# Designing a minibinder for a pyridoxamine 5'-phosphate oxidase family protein

Our target is a pyridoxamine 5'-phosphate oxidase family protein from a Gemmatimonadota bacterium.

Target sequence: MPAAKGSVGGTTWQETAPPKDGPQMERIWAARTGDVTFRELSRDEIEAMLLRNRVGRLAFSLHDRVDMQPLHYIYERGWLYGRTSEGDKITALKHNQWVAFEVDEVTDLFDWRSIVIHGSFWIMHPLGSPRAGELWTKAAELVSKIVPGALTDTDPVAFRQTIFRIAVSDVRGREAKMKPVQRNDS

Starting binder sequence: NDWLEDYMEEAEELAEEADDLEEIVDAINFIQFVLRVAKNSEDPEAYAEKIRGLRKALKALKKKAKEMS

The two are predicted to dock like this:
């Protein structure tokens, strides 16, 4: 890995990484660049963020490998709904249903929020009990709303897509924010 | 928090309606997931009666699955 080129004195135009000389140098670095705050999101902030977003990243185990896939989703009352193509990875997810799911909002290097969900992946079946049919119908309606204006004749809803949902075991959210620089006019 | 009760109700219904082996295995797995969430909740004692019911259903489903396999 290339080392960051840090220098005190002579060659100051290149990189400005903080030196690793200890806590005092870290304080000097922070004073030069402004302070970044990190905090945990509240439950309400997490739910609001889940409700307003439609894209996340699913992490799952595929045999002895970890894979990650961007997916469209819609959140409702502890469930993340989506659709995906039928295939071998759907079969693998039935054998290991534990997943992580990440949603973020990134405006700038120190202006972002990120939610990580750990949960369980479930394929929804339209056939079976009347209850299963009702749940599937509600999920299909939710999923149809994921992509605004995407309900066209070319939408592949009829192409054997599988509706799934993810139950949430736990969720944590974090925010990074740059503190405002205090104006000093006096 | 309110969605934990929704999960529990859905687990109870899934347990009642599961017929074939695949449905029974799904019900077993979902009940186990819901019980784990409930144990790790802020107030597990608020759900003690539902937890007991789900554990009883889980035991019955496991027995049924063994008889069918």
């Amino acid at each position: 890995m290339p080392a960051a080129k840090g220098s005190v004195g002579g060659t100051t135009w290149q990189e400005t990484a903080p030196p690793k000389d200890g806590p005092q140098m870290e304080r000097i670095w922070a004073a030069r660049t402004g302070d970044v705050t990190f905090r945990e999101l509240s439950r309400d902030e997490i739910e609001a963020m889940l409700l307003r977003n439609r894209v996340g990243r699913l992490a799952f185990s595929l045999h002895d490998r970890v894979d990650m896939q961007p997916l469209h989703y819609i959140y409702e009352r502890g469930w993340l709904y989506g659709r995906t193509s039928e295939g071998d990875k759907i079969t693998a997810l039935k054998h290991n249903q534990w997943v992580a799911f990440e949603v973020d909002e990134v405006t700038d290097l120190f202006d972002w929020r990120s939610i990580v969900i750990h949960g369980s992946f479930w394929i929804m079946h339209p056939l079976g009990s009347p209850r299963a049919g009702e749940l599937w119908t509600k999920a299909a309606e939710l999923v149809s709303k994921i992509v605004p204006g995407a309900l066209t004749d070319t939408d592949p809803v009829a192409f054997r897509q599988t509706i799934f949902r993810i139950a949430v075991s736990d969720v944590r959210g974090r925010e990074a924010k740059m503190k405002p620089v205090q104006r000093n006019d006096s | 928090n309110d969605w934990l009760e929704d999960y529990m109700e859905e687990a109870e219904e899934l347990a009642e309606e599961a017929d074939d082996l695949e449905e029974i295995v799904d019900a077993i797995n979902f009940i186990q997931f819901v019980l784990r969430v409930a144990k790790n909740s802020e107030d597990p004692e608020a759900y003690a009666e539902k937890i007991r019911g789900l554990r009883k259903a889980l035991k019955a489903l496991k027995k049924k699955a063994k008889e069918m396999s």

Every structure and effect we discuss comes from a prediction model, and real binding may differ.

## 1. Y7→V, F30→L and F33→L

Scoring our first mutant, Y7→V with F30→L and F33→L, suggests far poorer predicted binding. Look at what these rings do in the starting binder. On helix 1, Y7 lies against the target's G78, W79 and A167 and hydrogen-bonds to the backbone of G78 and V168. On helix 2, F30 meets the target's W79 and W122, while F33 covers W98, G119, S120, A167 and S169. Smaller aliphatic side chains probably cannot fill that space, though the model cannot place this mutant reliably. The starting design remains the current lead.

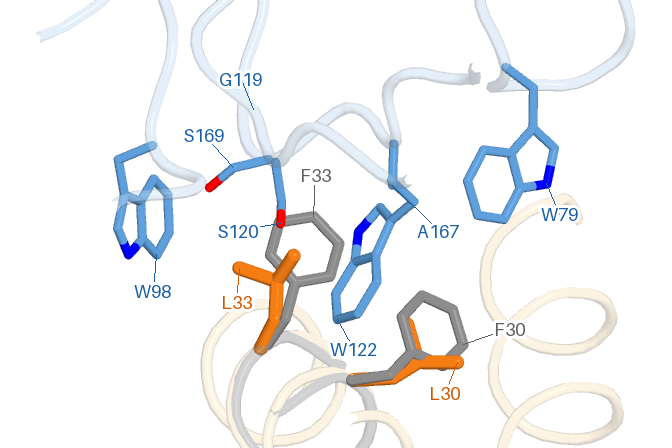
F30→L and F33→L overlaid on the earlier pose near target W79, W98 and W122, with old side chains gray, new ones orange and target residues blue. Throughout, dashed lines are the polar contacts of just the one model drawn; a bond that most other predictions lack is treated as absent in the text.

## 2. N1→W and E13→G

Should the binder carry N1→W and E13→G, its predicted affinity will hold about steady. At the binder's tip, asparagine only grazes the target's R43, whereas tryptophan rests against R43, V168 and V171. Meanwhile, glycine gives up the packing and salt bridge between E13 and the target's R131. A gain may offset a loss, or neither may matter much. We keep neither mutation.

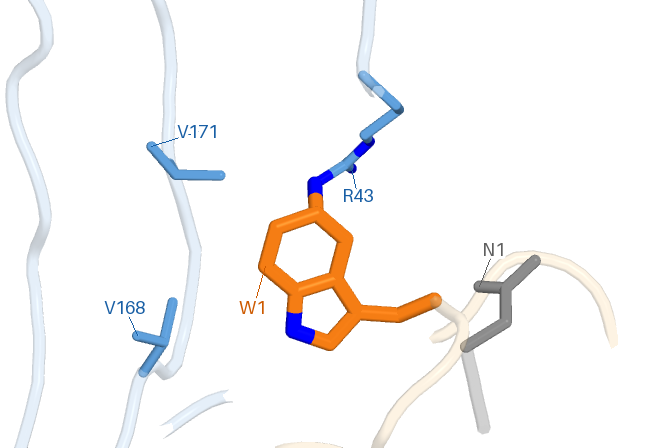
N1→W beside target R43, V168 and V171.

## 3. Y7→K and F30→A

After Y7→K and F30→A, the binder is expected to bind much more loosely, and the model finds no dependable placement for it. Both original rings lean on the target's W79. Lysine brings a charge to a largely nonpolar patch, and alanine is probably too short to reach the tryptophans. We discard both.

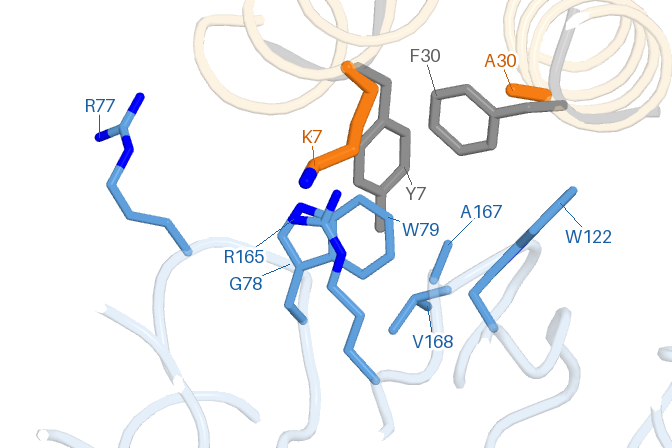
Y7→K and F30→A overlaid on the earlier pose near target G78, W79 and W122.

## 4. E17→L and E22→L

Per the model, E17→L with E22→L probably impairs recognition of the target. The binder's E17 hydrogen-bonds to the target's S129; leucine cannot, and settles against R131 instead. On helix 2, L22 lies against the target's H125, which E22 only brushes. The added nonpolar contact apparently fails to repay the lost polar one, so the current lead stands.

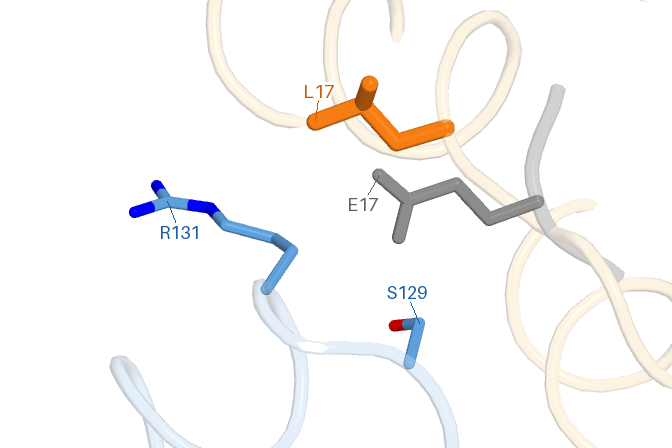
E17→L near target S129 and R131.

## 5. D2→Q, Y7→L and E10→W

There is reason to expect that D2→Q, Y7→L and E10→W together make binding much weaker. The binder's D2 hardly reaches the target's R77, but E10, on helix 1, forms a salt bridge with R165. Tryptophan removes that charge just as leucine removes the ring at position 7. Either could be responsible, and the predicted arrangement is too uncertain to tell us more. We drop all three.

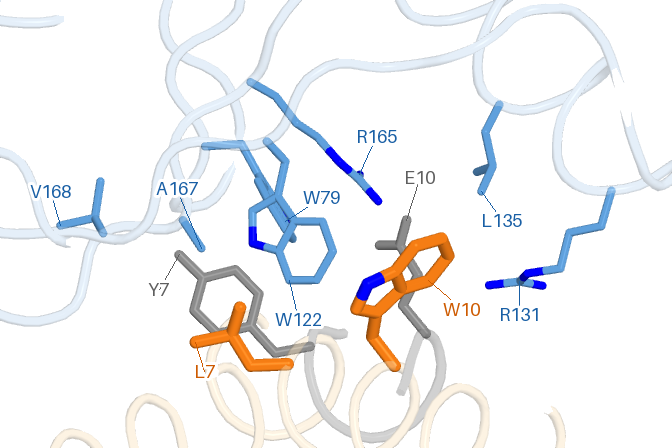
Y7→L and E10→W with target W79, R165 and A167.

## 6. Y7→F and F33→H

We set the mutant with Y7→F and F33→H against the current lead, and its predicted binding is essentially indistinguishable. F7 keeps the packing against the target's G78, W79 and A167 but loses the hydrogen bonds. H33 loses the target's W98, yet hydrogen-bonds to S120 and the backbone of A167 and V168. The binder's D26 also comes against the target's W122.

Notice that both positions still hold flat rings, so shape may be what counts, although the new bonds could be masking a cost at position 7. We stay with the current lead.

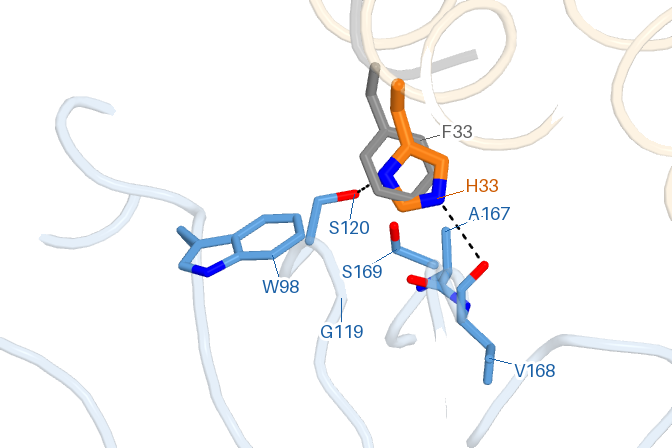
F33→H among target W98, S120, A167 and V168.

## 7. E10→D and E17→S

Scoring E10→D with E17→S suggests poorer predicted binding. Aspartate keeps the negative charge but is one carbon shorter; it loses the salt bridge to the target's R165 and merely skims W79. Serine likewise loses the hydrogen bond to the target's S129 and only brushes R131. I read this as a matter of reach at one or both positions. Both glutamates stay.

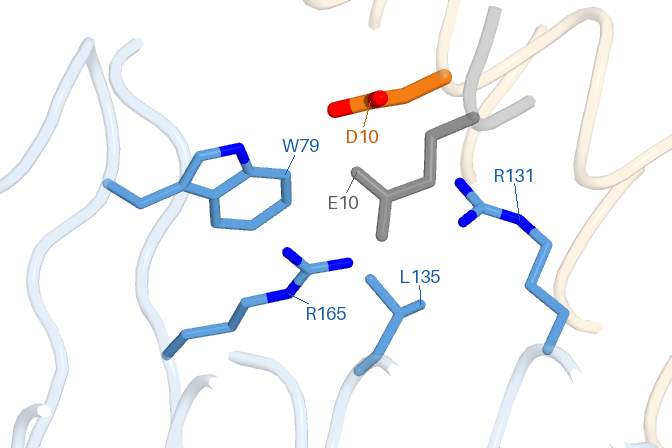
E10→D near target W79 and R165.

## 8. E10→T and F33→L

Should the binder carry E10→T and F33→L, its predicted affinity will fall sharply. Threonine cannot form the salt bridge with the target's R165, and leucine retains only A167 and S169 from the broad patch under F33.

The whole binder shifts. Its D6 trades a salt bridge with the target's R77 for a hydrogen bond to W79, while its D26 and F30 pick up the target's W122 and A167, respectively. Those new contacts apparently do not compensate, and we discard the mutant.

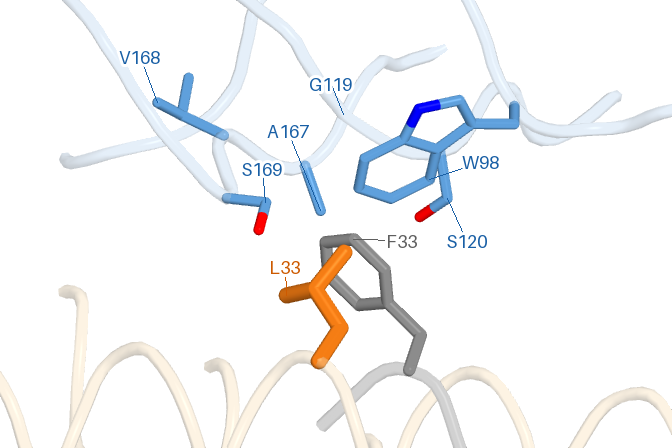
F33→L near target W98, A167 and S169.

## 9. E10→K and F30→V

After E10→K and F30→V, the binder is predicted to bind far more loosely, with no trustworthy docking position. Lysine would face the target's R165 with a like charge, and valine offers much less surface to W79 and W122 than phenylalanine does. Both explanations are plausible, and neither mutation goes forward.

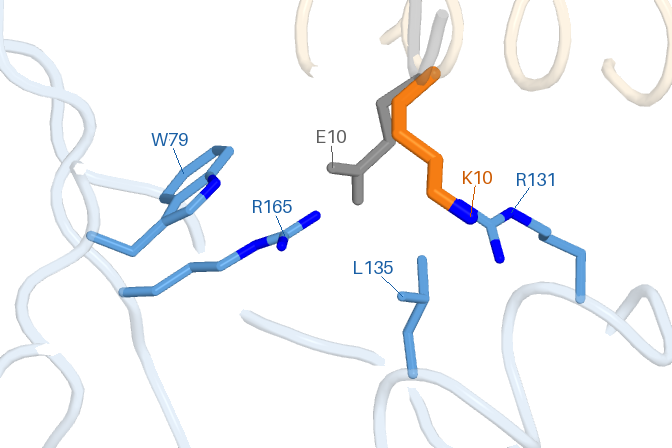
E10→K overlaid on the earlier pose near target R131 and R165.

## 10. N1→E and Y7→V

Per the model, N1→E with Y7→V probably impairs recognition severely, and the binder's placement becomes uncertain. Its N1 has little contact with the target to lose, so suspicion falls on Y7. A short, branched valine is unlikely to span the target's G78, W79 and A167, although we have not tested it alone. The current lead stays.

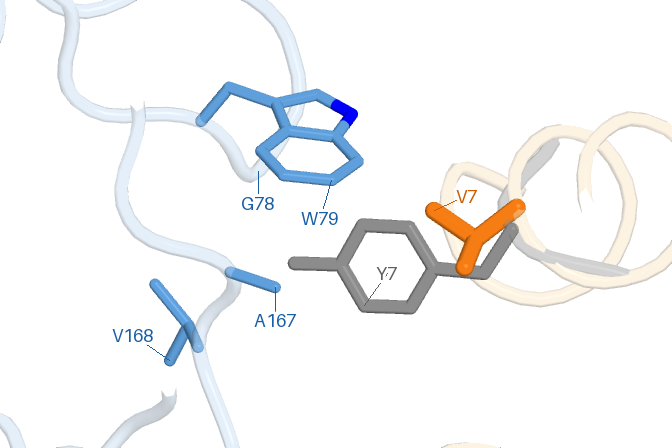
Y7→V overlaid on the earlier pose near target G78, W79, A167 and V168.

## 11. E10→R and V37→T

There is reason to expect that E10→R with V37→T makes binding far weaker. Again we have no reliable arrangement to inspect. Arginine puts a positive charge where the binder had paired with the target's R165, which probably causes repulsion. Threonine resembles valine in shape but adds a hydroxyl where helix 2 meets the target's S169. We cannot separate the effects, and we keep neither.

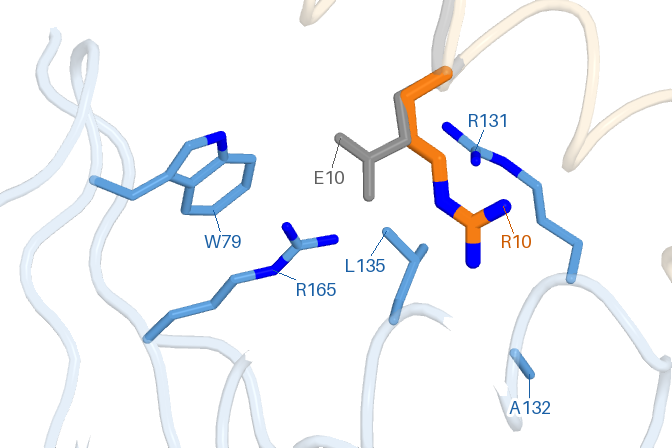
E10→R overlaid on the earlier pose near target R131 and R165.

## 12. D6→Q and V37→F

Set against the current lead, the mutant with D6→Q and V37→F has greatly inferior predicted binding. Glutamine still lies against the target's R77 and hydrogen-bonds to its backbone, but the salt bridge is gone. F37 meets the target's S169, as valine does, with much more bulk. The binder's W3 also leaves the target's R77 and gains R43 and V171. Lost charge pairing or an awkward fit could explain the drop, so D6 and V37 remain.

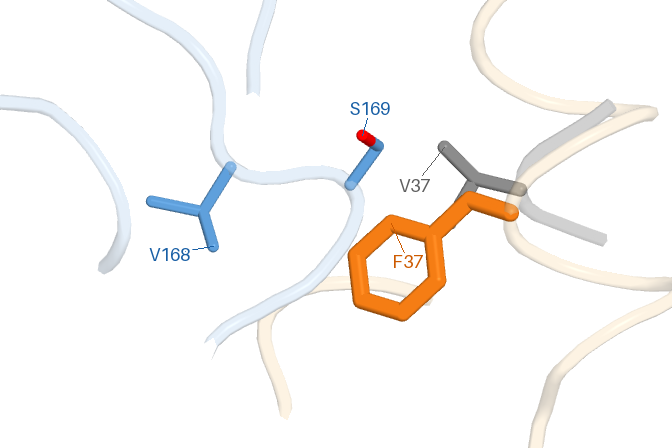
V37→F beside target V168 and S169.

## 13. E22→D, F30→M and V37→E

Scoring E22→D, F30→M and V37→E suggests much poorer predicted binding. D22 loses faint contacts with the target's K94 and H125. M30 still meets the target's W79 and W122, and E37 even adds a hydrogen bond to S169. But the binder shifts, and its F33 loses the target's G119. The contacts alone hardly explain so large a fall; perhaps flexible methionine or charged glutamate seats helix 2 less well. We move on without them.

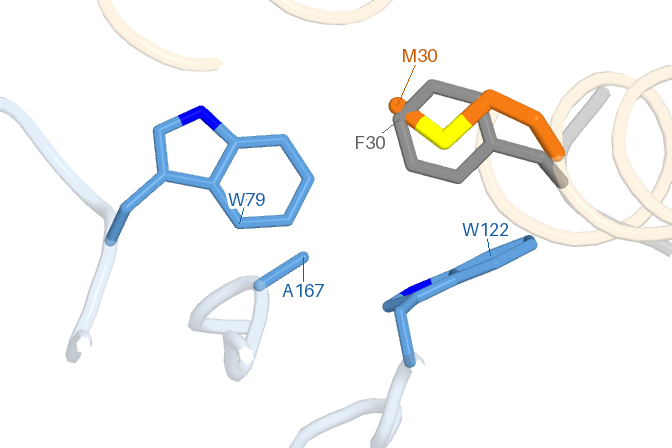
F30→M near target W79, W122 and A167.

## 14. N1→M and N29→K

Should the binder carry N1→M and N29→K, its predicted affinity will rise. Yet methionine only grazes the target's R43, as asparagine does, and on helix 2 lysine rests against the target's W122, again like its predecessor. Lysine's longer chain might suit the tryptophan face, but the contacts do not explain the gain or tell us which mutation earns it. We keep both, and this mutant becomes the current lead.

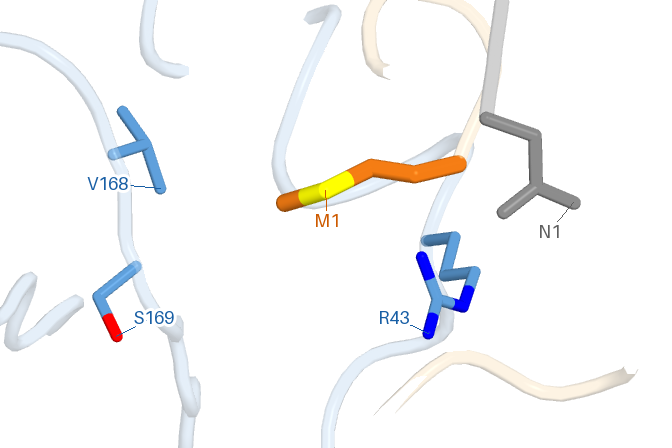
N1→M near target R43, V168 and S169.

## 15. W3→Y, L14→N and R36→Y

After W3→Y, L14→N and R36→Y, the binder is predicted to bind tighter. On helix 1, Y3 keeps the target's G78 and V168 and adds R77, which W3 misses in the current lead. N14 hydrogen-bonds to the target's R131, where leucine has no lasting contact. On helix 2, Y36 replaces arginine against the target's W98, pairing ring with ring. Any of these could help, and we carry all three into the new current lead.

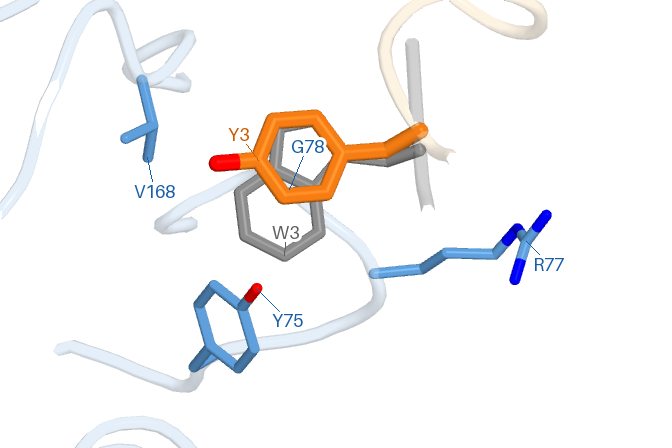
W3→Y beside target R77, G78 and V168.

## 16. N14→E, E17→N and D26→Y

Per the model, N14→E, E17→N and D26→Y together probably impair recognition. This is curious, because E14 gains a salt bridge to the target's R131, and Y26 keeps the target's W122 while adding a hydrogen bond to R165. But look at the binder's E17. In the current lead it both hydrogen-bonds to the target's S129 and salt-bridges to R131, whereas asparagine scarcely reaches R131. That loss may outweigh the gains, and we keep the current lead.

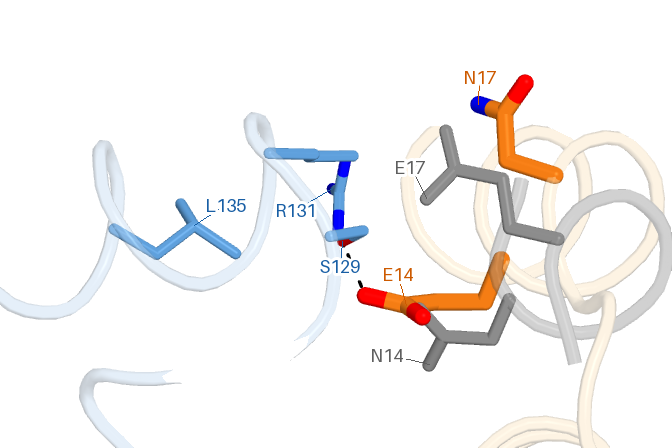
N14→E and E17→N near target S129 and R131.

## 17. E17→Y, K29→Y and V37→N

There is reason to expect that E17→Y, K29→Y and V37→N make binding weaker. Y17 lies against the target's R131 without glutamate's polar bonds. In the current lead, K29 is now modelled hydrogen-bonding to the backbone of the target's K94; tyrosine loses that and only skims W122.

N37 adds a hydrogen bond to the target's S169, the binder's D19 and E23 engage S129, and its E22 bonds to the target's H125. These additions apparently fall short, so we drop the mutant.

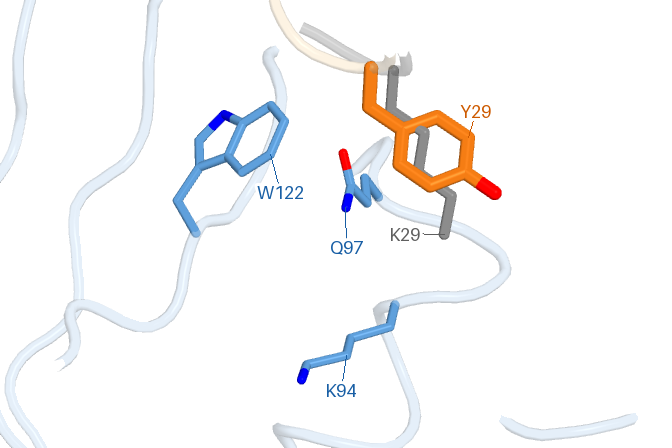
K29→Y near target K94, Q97 and W122.

## 18. Y3→F, E13→D and Y36→F

We set the mutant with Y3→F, E13→D and Y36→F against the current lead, and its predicted binding is about the same. F3 still meets the target's R77, G78 and V168, and F36 still meets W98, suggesting that the tyrosine hydroxyls add little. D13 stays against the target's R131 but loses the salt bridge, so once again that bridge looks dispensable. The current lead stays.

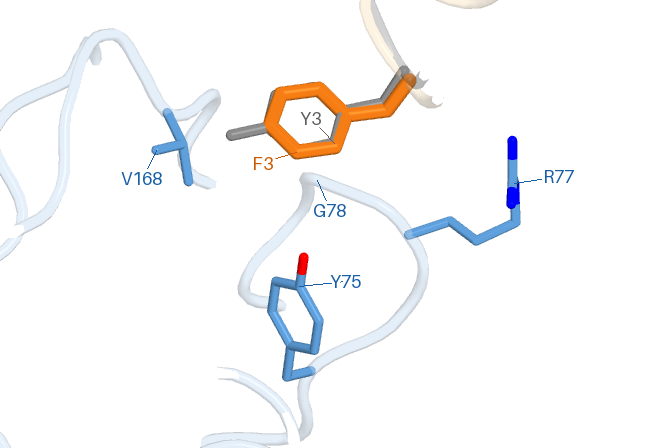
Y3→F beside target R77, G78 and V168.

## What this target wants from a binder

Our best design is mutant 15, which carries N1→M, W3→Y, L14→N, N29→K and R36→Y. It has a confidently modelled interface and far better predicted binding than the start.

Final binder sequence: MDYLEDYMEEAEENAEEADDLEEIVDAIKFIQFVLYVAKNSEDPEAYAEKIRGLRKALKALKKKAKEMS

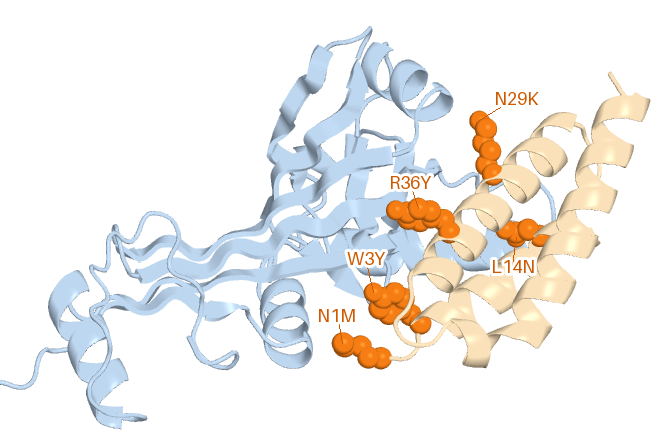
The final complex, with the target pale blue, the binder pale orange and side chains that differ from the start as orange spheres.

Because our mutations come in groups, the lessons for individual positions are inferences. The predictions favor an aromatic core, with binder Y7 and F30 against the target's W79, and F33 over the strand surface around S120 and A167. Phenylalanine at 7 and histidine at 33 are tolerated together, but every mutant that removes one of these rings fares far worse. Tyrosine or phenylalanine suits binder position 3, by the target's G78, and position 36, against W98.

Around that core, the predictions favor acids facing the target's arginines: binder D6 with R77, E10 with R165, and E17 with R131 and S129. The binder's E13 appears more forgiving. The best design also has N14 bonding to the target's R131, K29 reaching the K94 backbone, and a compact V37 against S169.

Finally, the predictions argue against shortening the glutamates at binder positions 10 and 17, putting a positive charge at 10, or making 37 bulky or polar. A new contact elsewhere seldom seems to repay the loss of one of these rings or charge pairs.